User: The target is a dinitrogenase iron-molybdenum cofactor biosynthesis domain-containing protein from Campylobacterota.

Target sequence: MKIIITSDGEWMNSKFCPHFEECKYIILYDTKTKEYSSMKSPAYQTKDKNKLISFLKAIFMKNIITGKDIDDKYFKIYIPQKKEATIEEVLIEFLESLNI

Starting nanobody, numbered sequentially along the chain: QVQLVESGGGLVQAGGSLRLSCAASGYTSSIKDVGWYRQAPGKERELVAGITIRGGAIYYADSVKGRFTISRDNAKNTVYLQMNSLKPEDTAVYYCAAFVGRFDEWDYWGQGTQVTVSS

Reply: All structures and changes in binding discussed here are computed predictions, with no measurement to confirm them.

User: The first trial puts methionine in place of Ala57 and arginine in place of Tyr59, both in the binder's CDR2. What happens?

Reply: The modelled interface improves, and this pair becomes the baseline. Alanine reaches only the target's Met12 and Tyr36, while the longer, flexible methionine adds Tyr29, Glu88 and Leu91. Arginine keeps tyrosine's contact with the target's Tyr36, adds Trp11, and binds Glu10 through a salt bridge and a hydrogen bond to its backbone. Either swap could contribute.

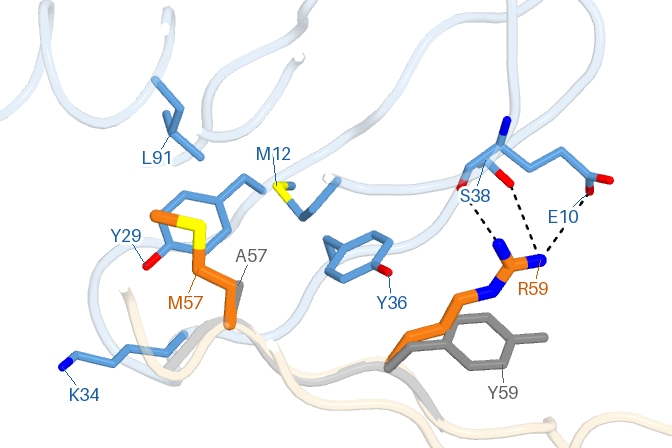
Methionine in place of Ala57 and arginine in place of Tyr59 near target Glu10, Met12, Tyr29 and Tyr36, with old side chains gray, new ones orange and target residues blue. Dashes in these pictures mark polar contacts in a single prediction; the description keeps to bonds found in a majority of the models.

User: What about tyrosine in place of Thr52 in CDR2, with leucine in place of Arg102 in CDR3?

Reply: The pair is predicted to be strongly deleterious, and the binder has no reliable placement. In the baseline, Thr52 sits against the target's Met12 and hydrogen-bonds to Glu88, while Arg102 forms a salt bridge with Glu89. Tyrosine may be too bulky, but without a trustworthy structure that is a guess.

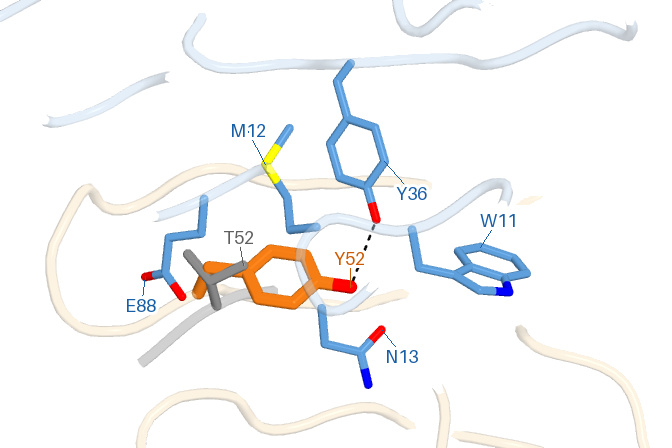
Tyrosine in place of Thr52, with target Met12 and Glu88.

User: And lysine in place of Arg59, with methionine in place of Phe103 in CDR3?

Reply: This is predicted to be neutral, so the baseline stays. Lysine loses the salt bridge to the target's Glu10 but still bonds to its backbone and adds a hydrogen bond to Ser38. Methionine only grazes the target's Asn13, giving up phenylalanine's backbone bond there and its contacts with Ser14, Lys15, Ala85 and Thr86. The contacts don't explain why this costs so little.

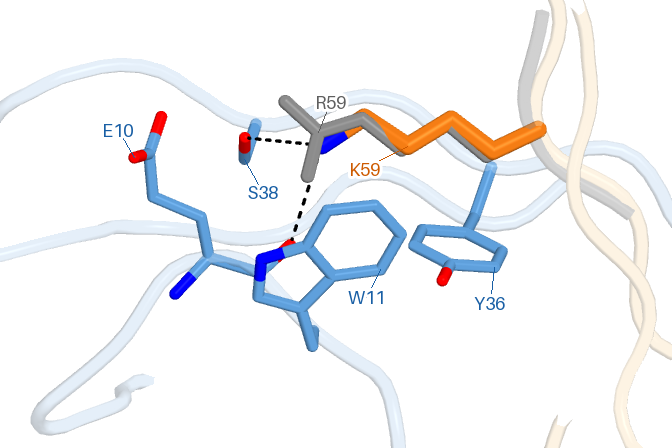
Lysine in place of Arg59, with target Glu10, Trp11, Tyr36 and Ser38.

User: How does histidine in place of Met57 fare alongside phenylalanine in place of Arg59?

Reply: The modelled interface deteriorates sharply. Histidine gains hydrogen bonds to the target's Tyr29 and Glu88 but loses Tyr36. Phenylalanine still touches the target's Trp11 and Tyr36, yet cannot bond to Glu10. That loss may matter, as may putting a polar ring beside the target's hydrophobic Met12 and Leu91.

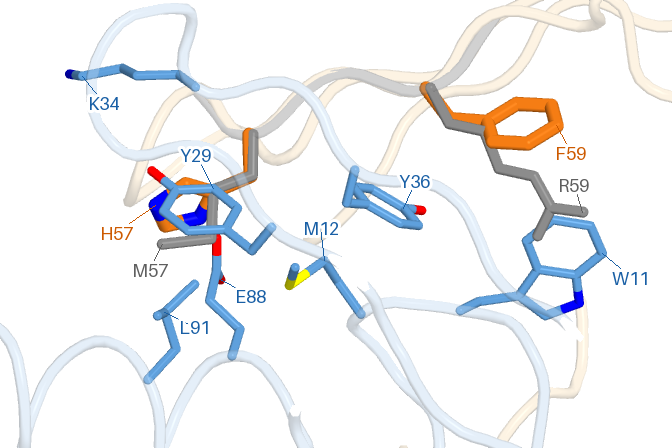
Histidine in place of Met57 and phenylalanine in place of Arg59, with target Trp11, Met12, Tyr29 and Glu88.

User: Take glutamate in place of Arg54 in CDR2 and tryptophan in place of Phe99 in CDR3.

Reply: By the score they are level with the baseline, which stays. Glutamate keeps arginine's contact with the target's Ile92, though it brings a negative charge near Glu88. Tryptophan meets the target's Trp11 and Asn13 just as phenylalanine does, so the larger ring finds no new partner.

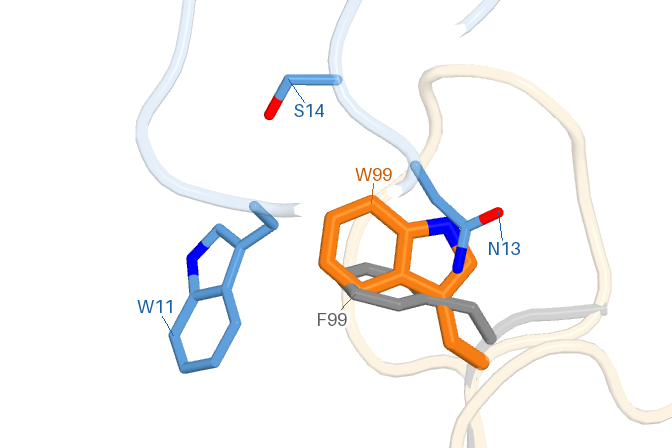
Tryptophan in place of Phe99, with target Trp11, Asn13 and Ser14.

User: What comes of valine in place of Gly56 in CDR2 and histidine in place of Arg102?

Reply: The design is inferior by the score. Valine, like glycine, only skims the target's Lys34 and Glu88. Histidine loses the salt bridge to the target's Glu89, and the binder's Gly101 and Trp106 let go of Asn13 and Trp11. Those losses could be responsible, or branched valine may strain the loop.

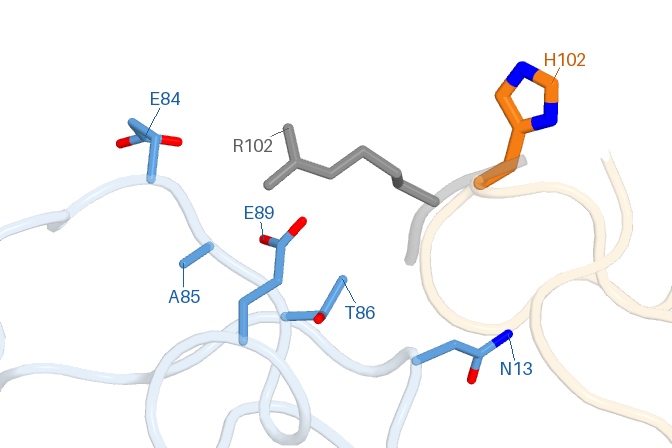
Histidine in place of Arg102, with target Asn13, Thr86 and Glu89.

User: Suppose we have tryptophan in place of Met57 and valine in place of Phe103.

Reply: That is predicted to be highly deleterious. Tryptophan keeps methionine's partners and adds the target's Lys34 and Ile92, but the binder's Thr52 and Gly55 lose their hydrogen bonds to Glu88, suggesting that the ring crowds CDR2. Valine also gives up the backbone bond to the target's Asn13 and the contacts with Lys15, Ala85 and Thr86.

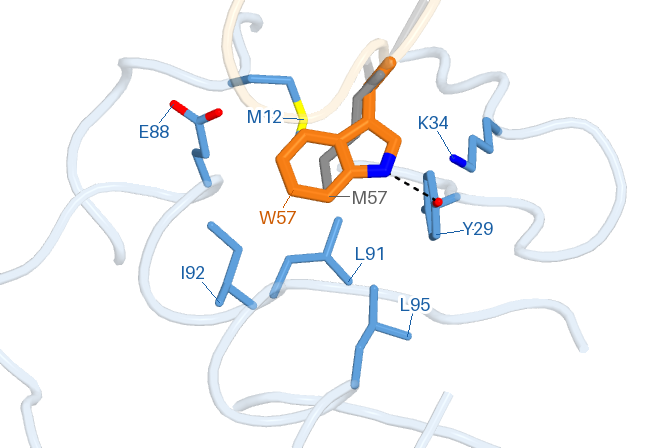
Tryptophan in place of Met57, with target Met12, Tyr29, Glu88 and Ile92.

User: What about serine in place of Gly55 in CDR2 and glutamate in place of Asp104 in CDR3?

Reply: The pair is superior by the score and becomes the baseline. Serine keeps glycine's backbone bond to the target's Glu88, adds another to Lys34, and gives Glu88 a hydroxyl partner. Glutamate trades aspartate's contact with the target's Ser14 for a backbone bond to Asn13. The added bonds plausibly steady CDR2, although neither swap is tested alone.

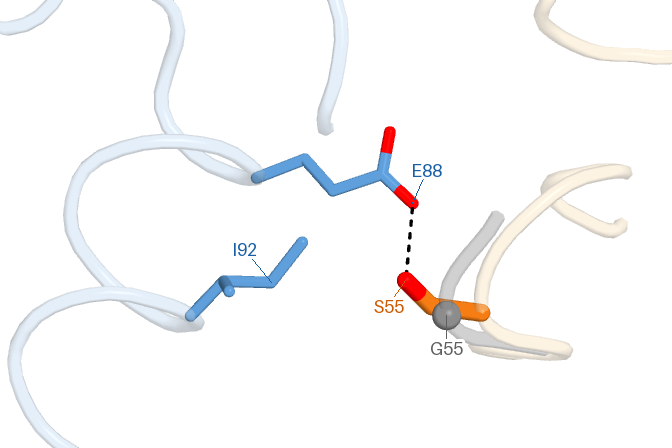
Serine in place of Gly55, with target Glu88 and Ile92.

User: And aspartate in place of Gly56, with tyrosine in place of Phe103?

Reply: The modelled interface is about as good as before, and the baseline stands. Aspartate, like glycine, hardly reaches the target's Lys34. Tyrosine keeps phenylalanine's contacts and hydrogen-bonds to the backbone of the target's Ala85, but the binder's Ser55 loses its backbone bond to Glu88, perhaps offsetting that.

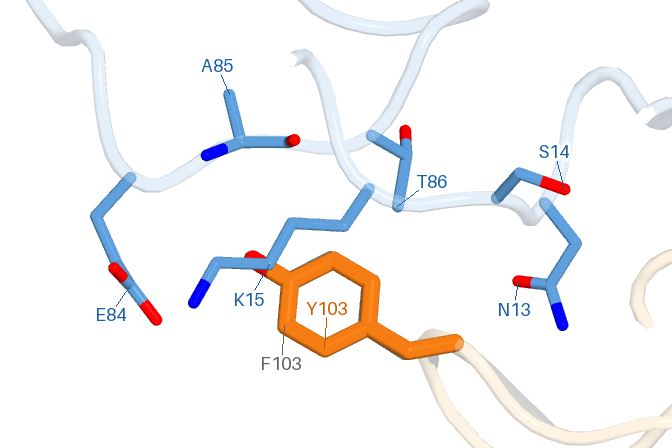
Tyrosine in place of Phe103, with target Asn13, Lys15, Ala85 and Thr86.

User: How does tyrosine in place of Phe103 do with leucine in place of Phe99?

Reply: This pairing is predicted to be neutral and is not kept. Tyrosine again bonds to the backbone of the target's Ala85, and also touches Ser14 and Glu84. Leucine retains phenylalanine's contact with the target's Asn13 but loses Trp11, so a gain and a loss may cancel.

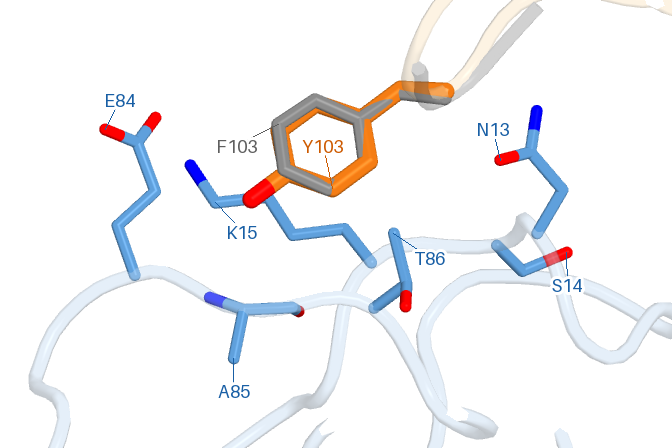
Tyrosine in place of Phe103, with target Ser14, Glu84 and Ala85.

User: What if we restore alanine in place of Met57 and tyrosine in place of Arg59?

Reply: The modelled interface deteriorates. Alanine cannot reach the target's Tyr29, Glu88 or Leu91, and tyrosine gives up arginine's bonds to Glu10 and Ser38. This mirrors the first trial and supports the pair without separating its members.

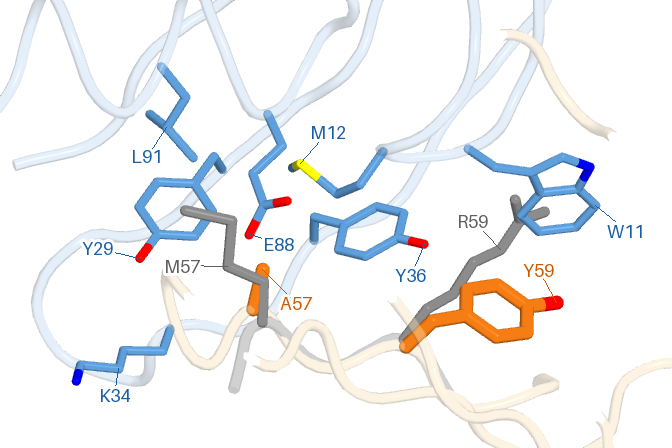
Alanine in place of Met57 and tyrosine in place of Arg59, with target Trp11, Met12, Tyr29 and Leu91.

User: Next is leucine in place of Thr52 with tryptophan in place of Phe103.

Reply: The result is far inferior by the score. Leucine still touches the target's Met12 and Glu88 but has no hydroxyl to bond with the glutamate, and the binder's Ser55 and Met57 also lose contacts with Glu88. Tryptophan preserves phenylalanine's contacts, so the visible damage lies mainly in CDR2, though either swap could cause it.

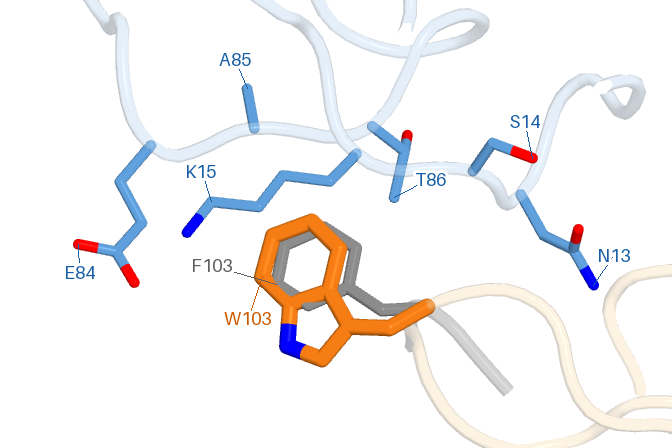
Tryptophan in place of Phe103, with target Asn13, Lys15, Ala85 and Thr86.

User: And methionine in place of Phe99, with tyrosine in place of Phe103?

Reply: These swaps are predicted to be beneficial, and both enter the baseline. Methionine keeps phenylalanine's contacts with the target's Trp11 and Asn13, while tyrosine adds its bond to the Ala85 backbone. Since tyrosine brings no net gain in its other pairings, the combination seems to matter, perhaps because flexible methionine holds Trp11 where leucine does not.

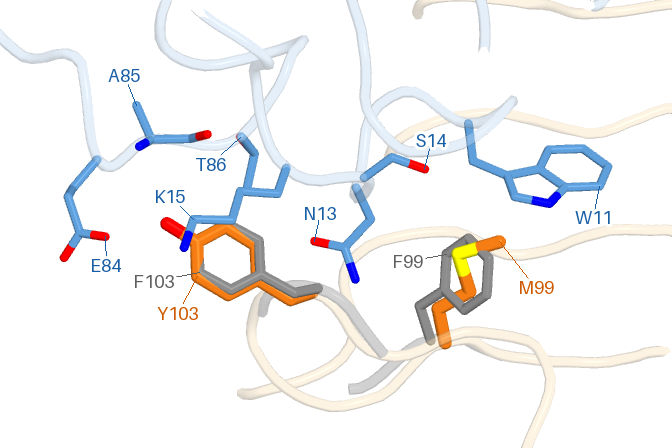
Methionine in place of Phe99 and tyrosine in place of Phe103, with target Trp11, Asn13 and Ala85.

User: What follows from glutamine in place of Thr52 and tryptophan in place of Tyr103?

Reply: The modelled interface deteriorates badly. Glutamine preserves threonine's hydrogen bond to the target's Glu88, yet the binder's Ser55 loses its backbone bonds to Lys34 and Glu88. Tryptophan loses the target's Ala85 and Thr86. Every replacement for Thr52 is larger and fares poorly, suggesting a tight space, though each comes with a second swap.

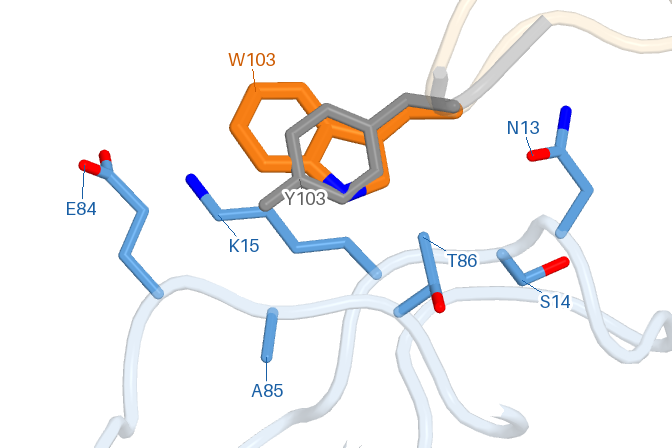
Tryptophan in place of Tyr103, with target Lys15, Glu84, Ala85 and Thr86.

User: How about glycine in place of Arg54 and lysine in place of Arg102?

Reply: The score is essentially unchanged, as is the baseline. Glycine gives up the target's Ile92, so that contact appears dispensable. Lysine keeps the salt bridge to the target's Glu89 and exchanges arginine's bond to the Glu84 backbone for contacts with Ala85 and Thr86.

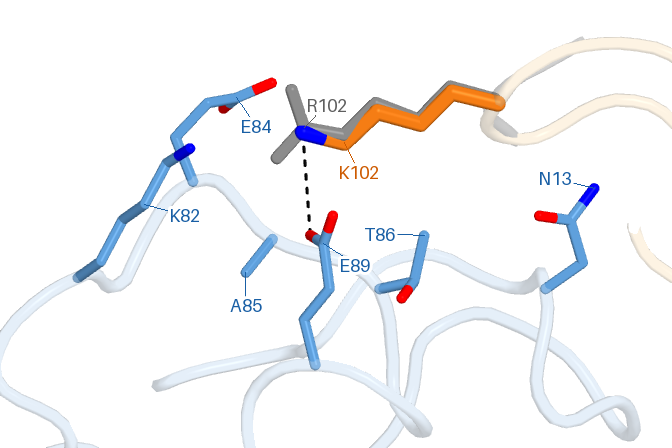
Lysine in place of Arg102, with target Glu84, Ala85, Thr86 and Glu89.

User: Consider asparagine in place of Ser55, with valine in place of Trp106 in CDR3.

Reply: The pair is predicted to be deleterious. Asparagine still hydrogen-bonds to the target's Glu88 and touches Ile92, but loses serine's backbone bonds to Lys34 and Glu88. Valine is apparently too short to replace tryptophan against the target's Trp11. Either loss could explain the decline.

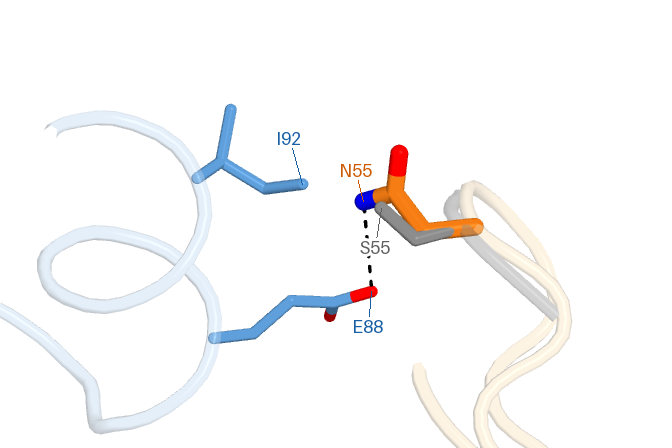
Asparagine in place of Ser55, with target Glu88 and Ile92.

User: What about phenylalanine in place of Arg102 and leucine in place of Glu104?

Reply: They are predicted to be neutral, so the baseline holds. Phenylalanine rests against the target's Thr86, giving up the Glu89 salt bridge but also removing a like charge near Lys82. That bridge therefore seems optional, and probably doesn't alone explain the leucine and histidine results at this position. Leu104 keeps glutamate's bond to the target's Asn13, which needs only the binder's backbone.

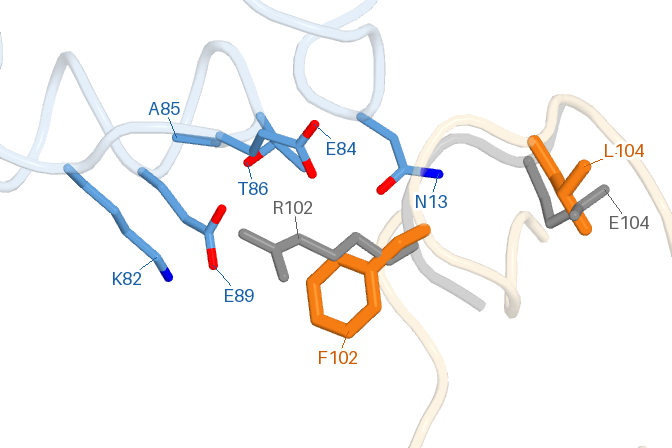
Phenylalanine in place of Arg102 and leucine in place of Glu104, with target Asn13, Lys82, Thr86 and Glu89.

User: And aspartate in place of Gly56, with arginine in place of Gly101 in CDR3?

Reply: The design is on a par with the baseline by the score and is not adopted. Aspartate again only brushes the target's Lys34, and arginine keeps glycine's backbone bond to Asn13. Neither side chain finds a firm partner, which may be why the added charges matter little.

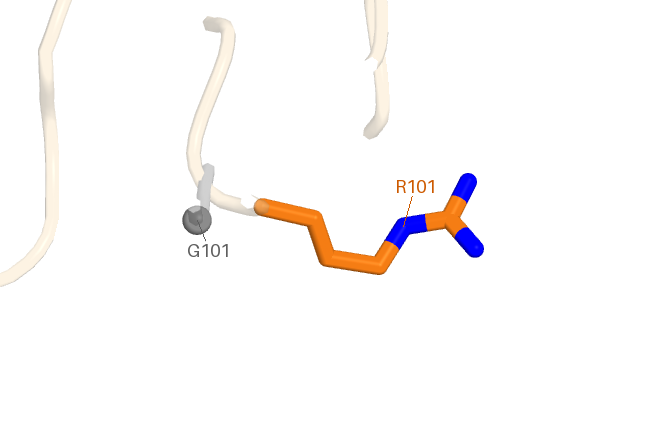
Arginine in place of Gly101, with no target residue near enough to be drawn.

User: What happens with aspartate in place of Tyr103 and tyrosine in place of Trp106?

Reply: The modelled interface deteriorates greatly. Tyr106 still meets the target's Trp11, but Asp103 makes no lasting contact, abandoning Asn13, Lys15, Ala85 and Thr86. The binder's Arg102 also loses its bond to the target's Glu84. A short, charged side chain probably cannot stand in for the ring at 103, although the swaps are not separated.

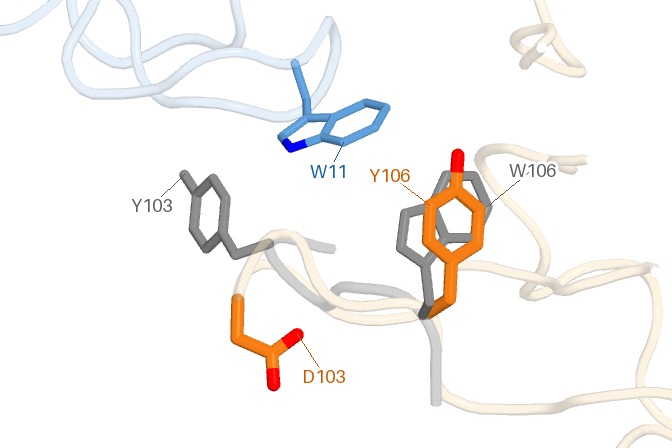
Aspartate in place of Tyr103 and tyrosine in place of Trp106, with target Trp11 and the old binder superimposed on the new pose.

User: Which design comes out best overall?

Reply: The one carrying Ser55, Met57, Arg59, Met99, Tyr103 and Glu104. It is far superior to the start by the score, and its interface is predicted with confidence.

Final sequence: QVQLVESGGGLVQAGGSLRLSCAASGYTSSIKDVGWYRQAPGKERELVAGITIRSGMIRYADSVKGRFTISRDNAKNTVYLQMNSLKPEDTAVYYCAAMVGRYEEWDYWGQGTQVTVSS

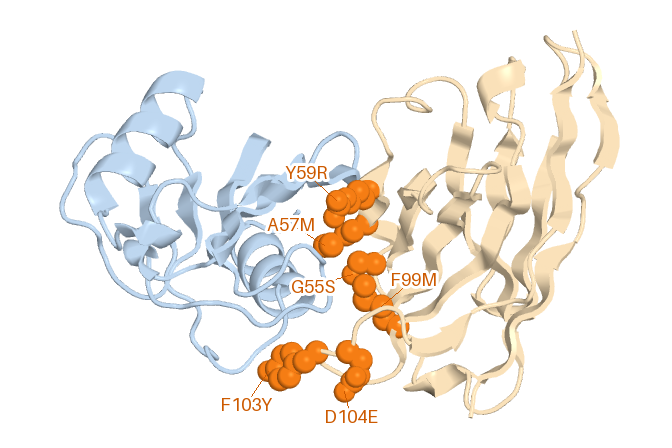
The whole final complex, with the target pale blue, the binder pale orange and the side chains that differ from the start as orange spheres.

User: What does this target want from a binder?

Reply: The predictions favor two anchoring loops, with the caveat that every swap comes paired. In CDR2, Ile58 pairs its backbone with the target's Lys34 and Tyr36, while small hydroxyl side chains, Thr52 and Ser55, bond to the target's Glu88. Binder position 57 suits a flexible hydrophobic methionine against the target's Met12, Tyr29 and Leu91. Position 59 suits a long, positive side chain directed at the target's Glu10.

In CDR3, the backbone holds the target's Asn13. The favored combination sets Tyr103 against the target's Lys15, Ala85 and Thr86, with Met99 and an aromatic Trp106 against the target's Trp11. Binder positions 54, 101 and 104 appear more forgiving, and 102 accepts lysine or phenylalanine.

The predictions argue against larger residues at 52, rings at 57, and aspartate, valine or tryptophan at 103. They also discourage dropping the contacts with the target's Glu10 or Trp11, and adding bulk that disturbs CDR2's hydrogen bonds to the target's Glu88.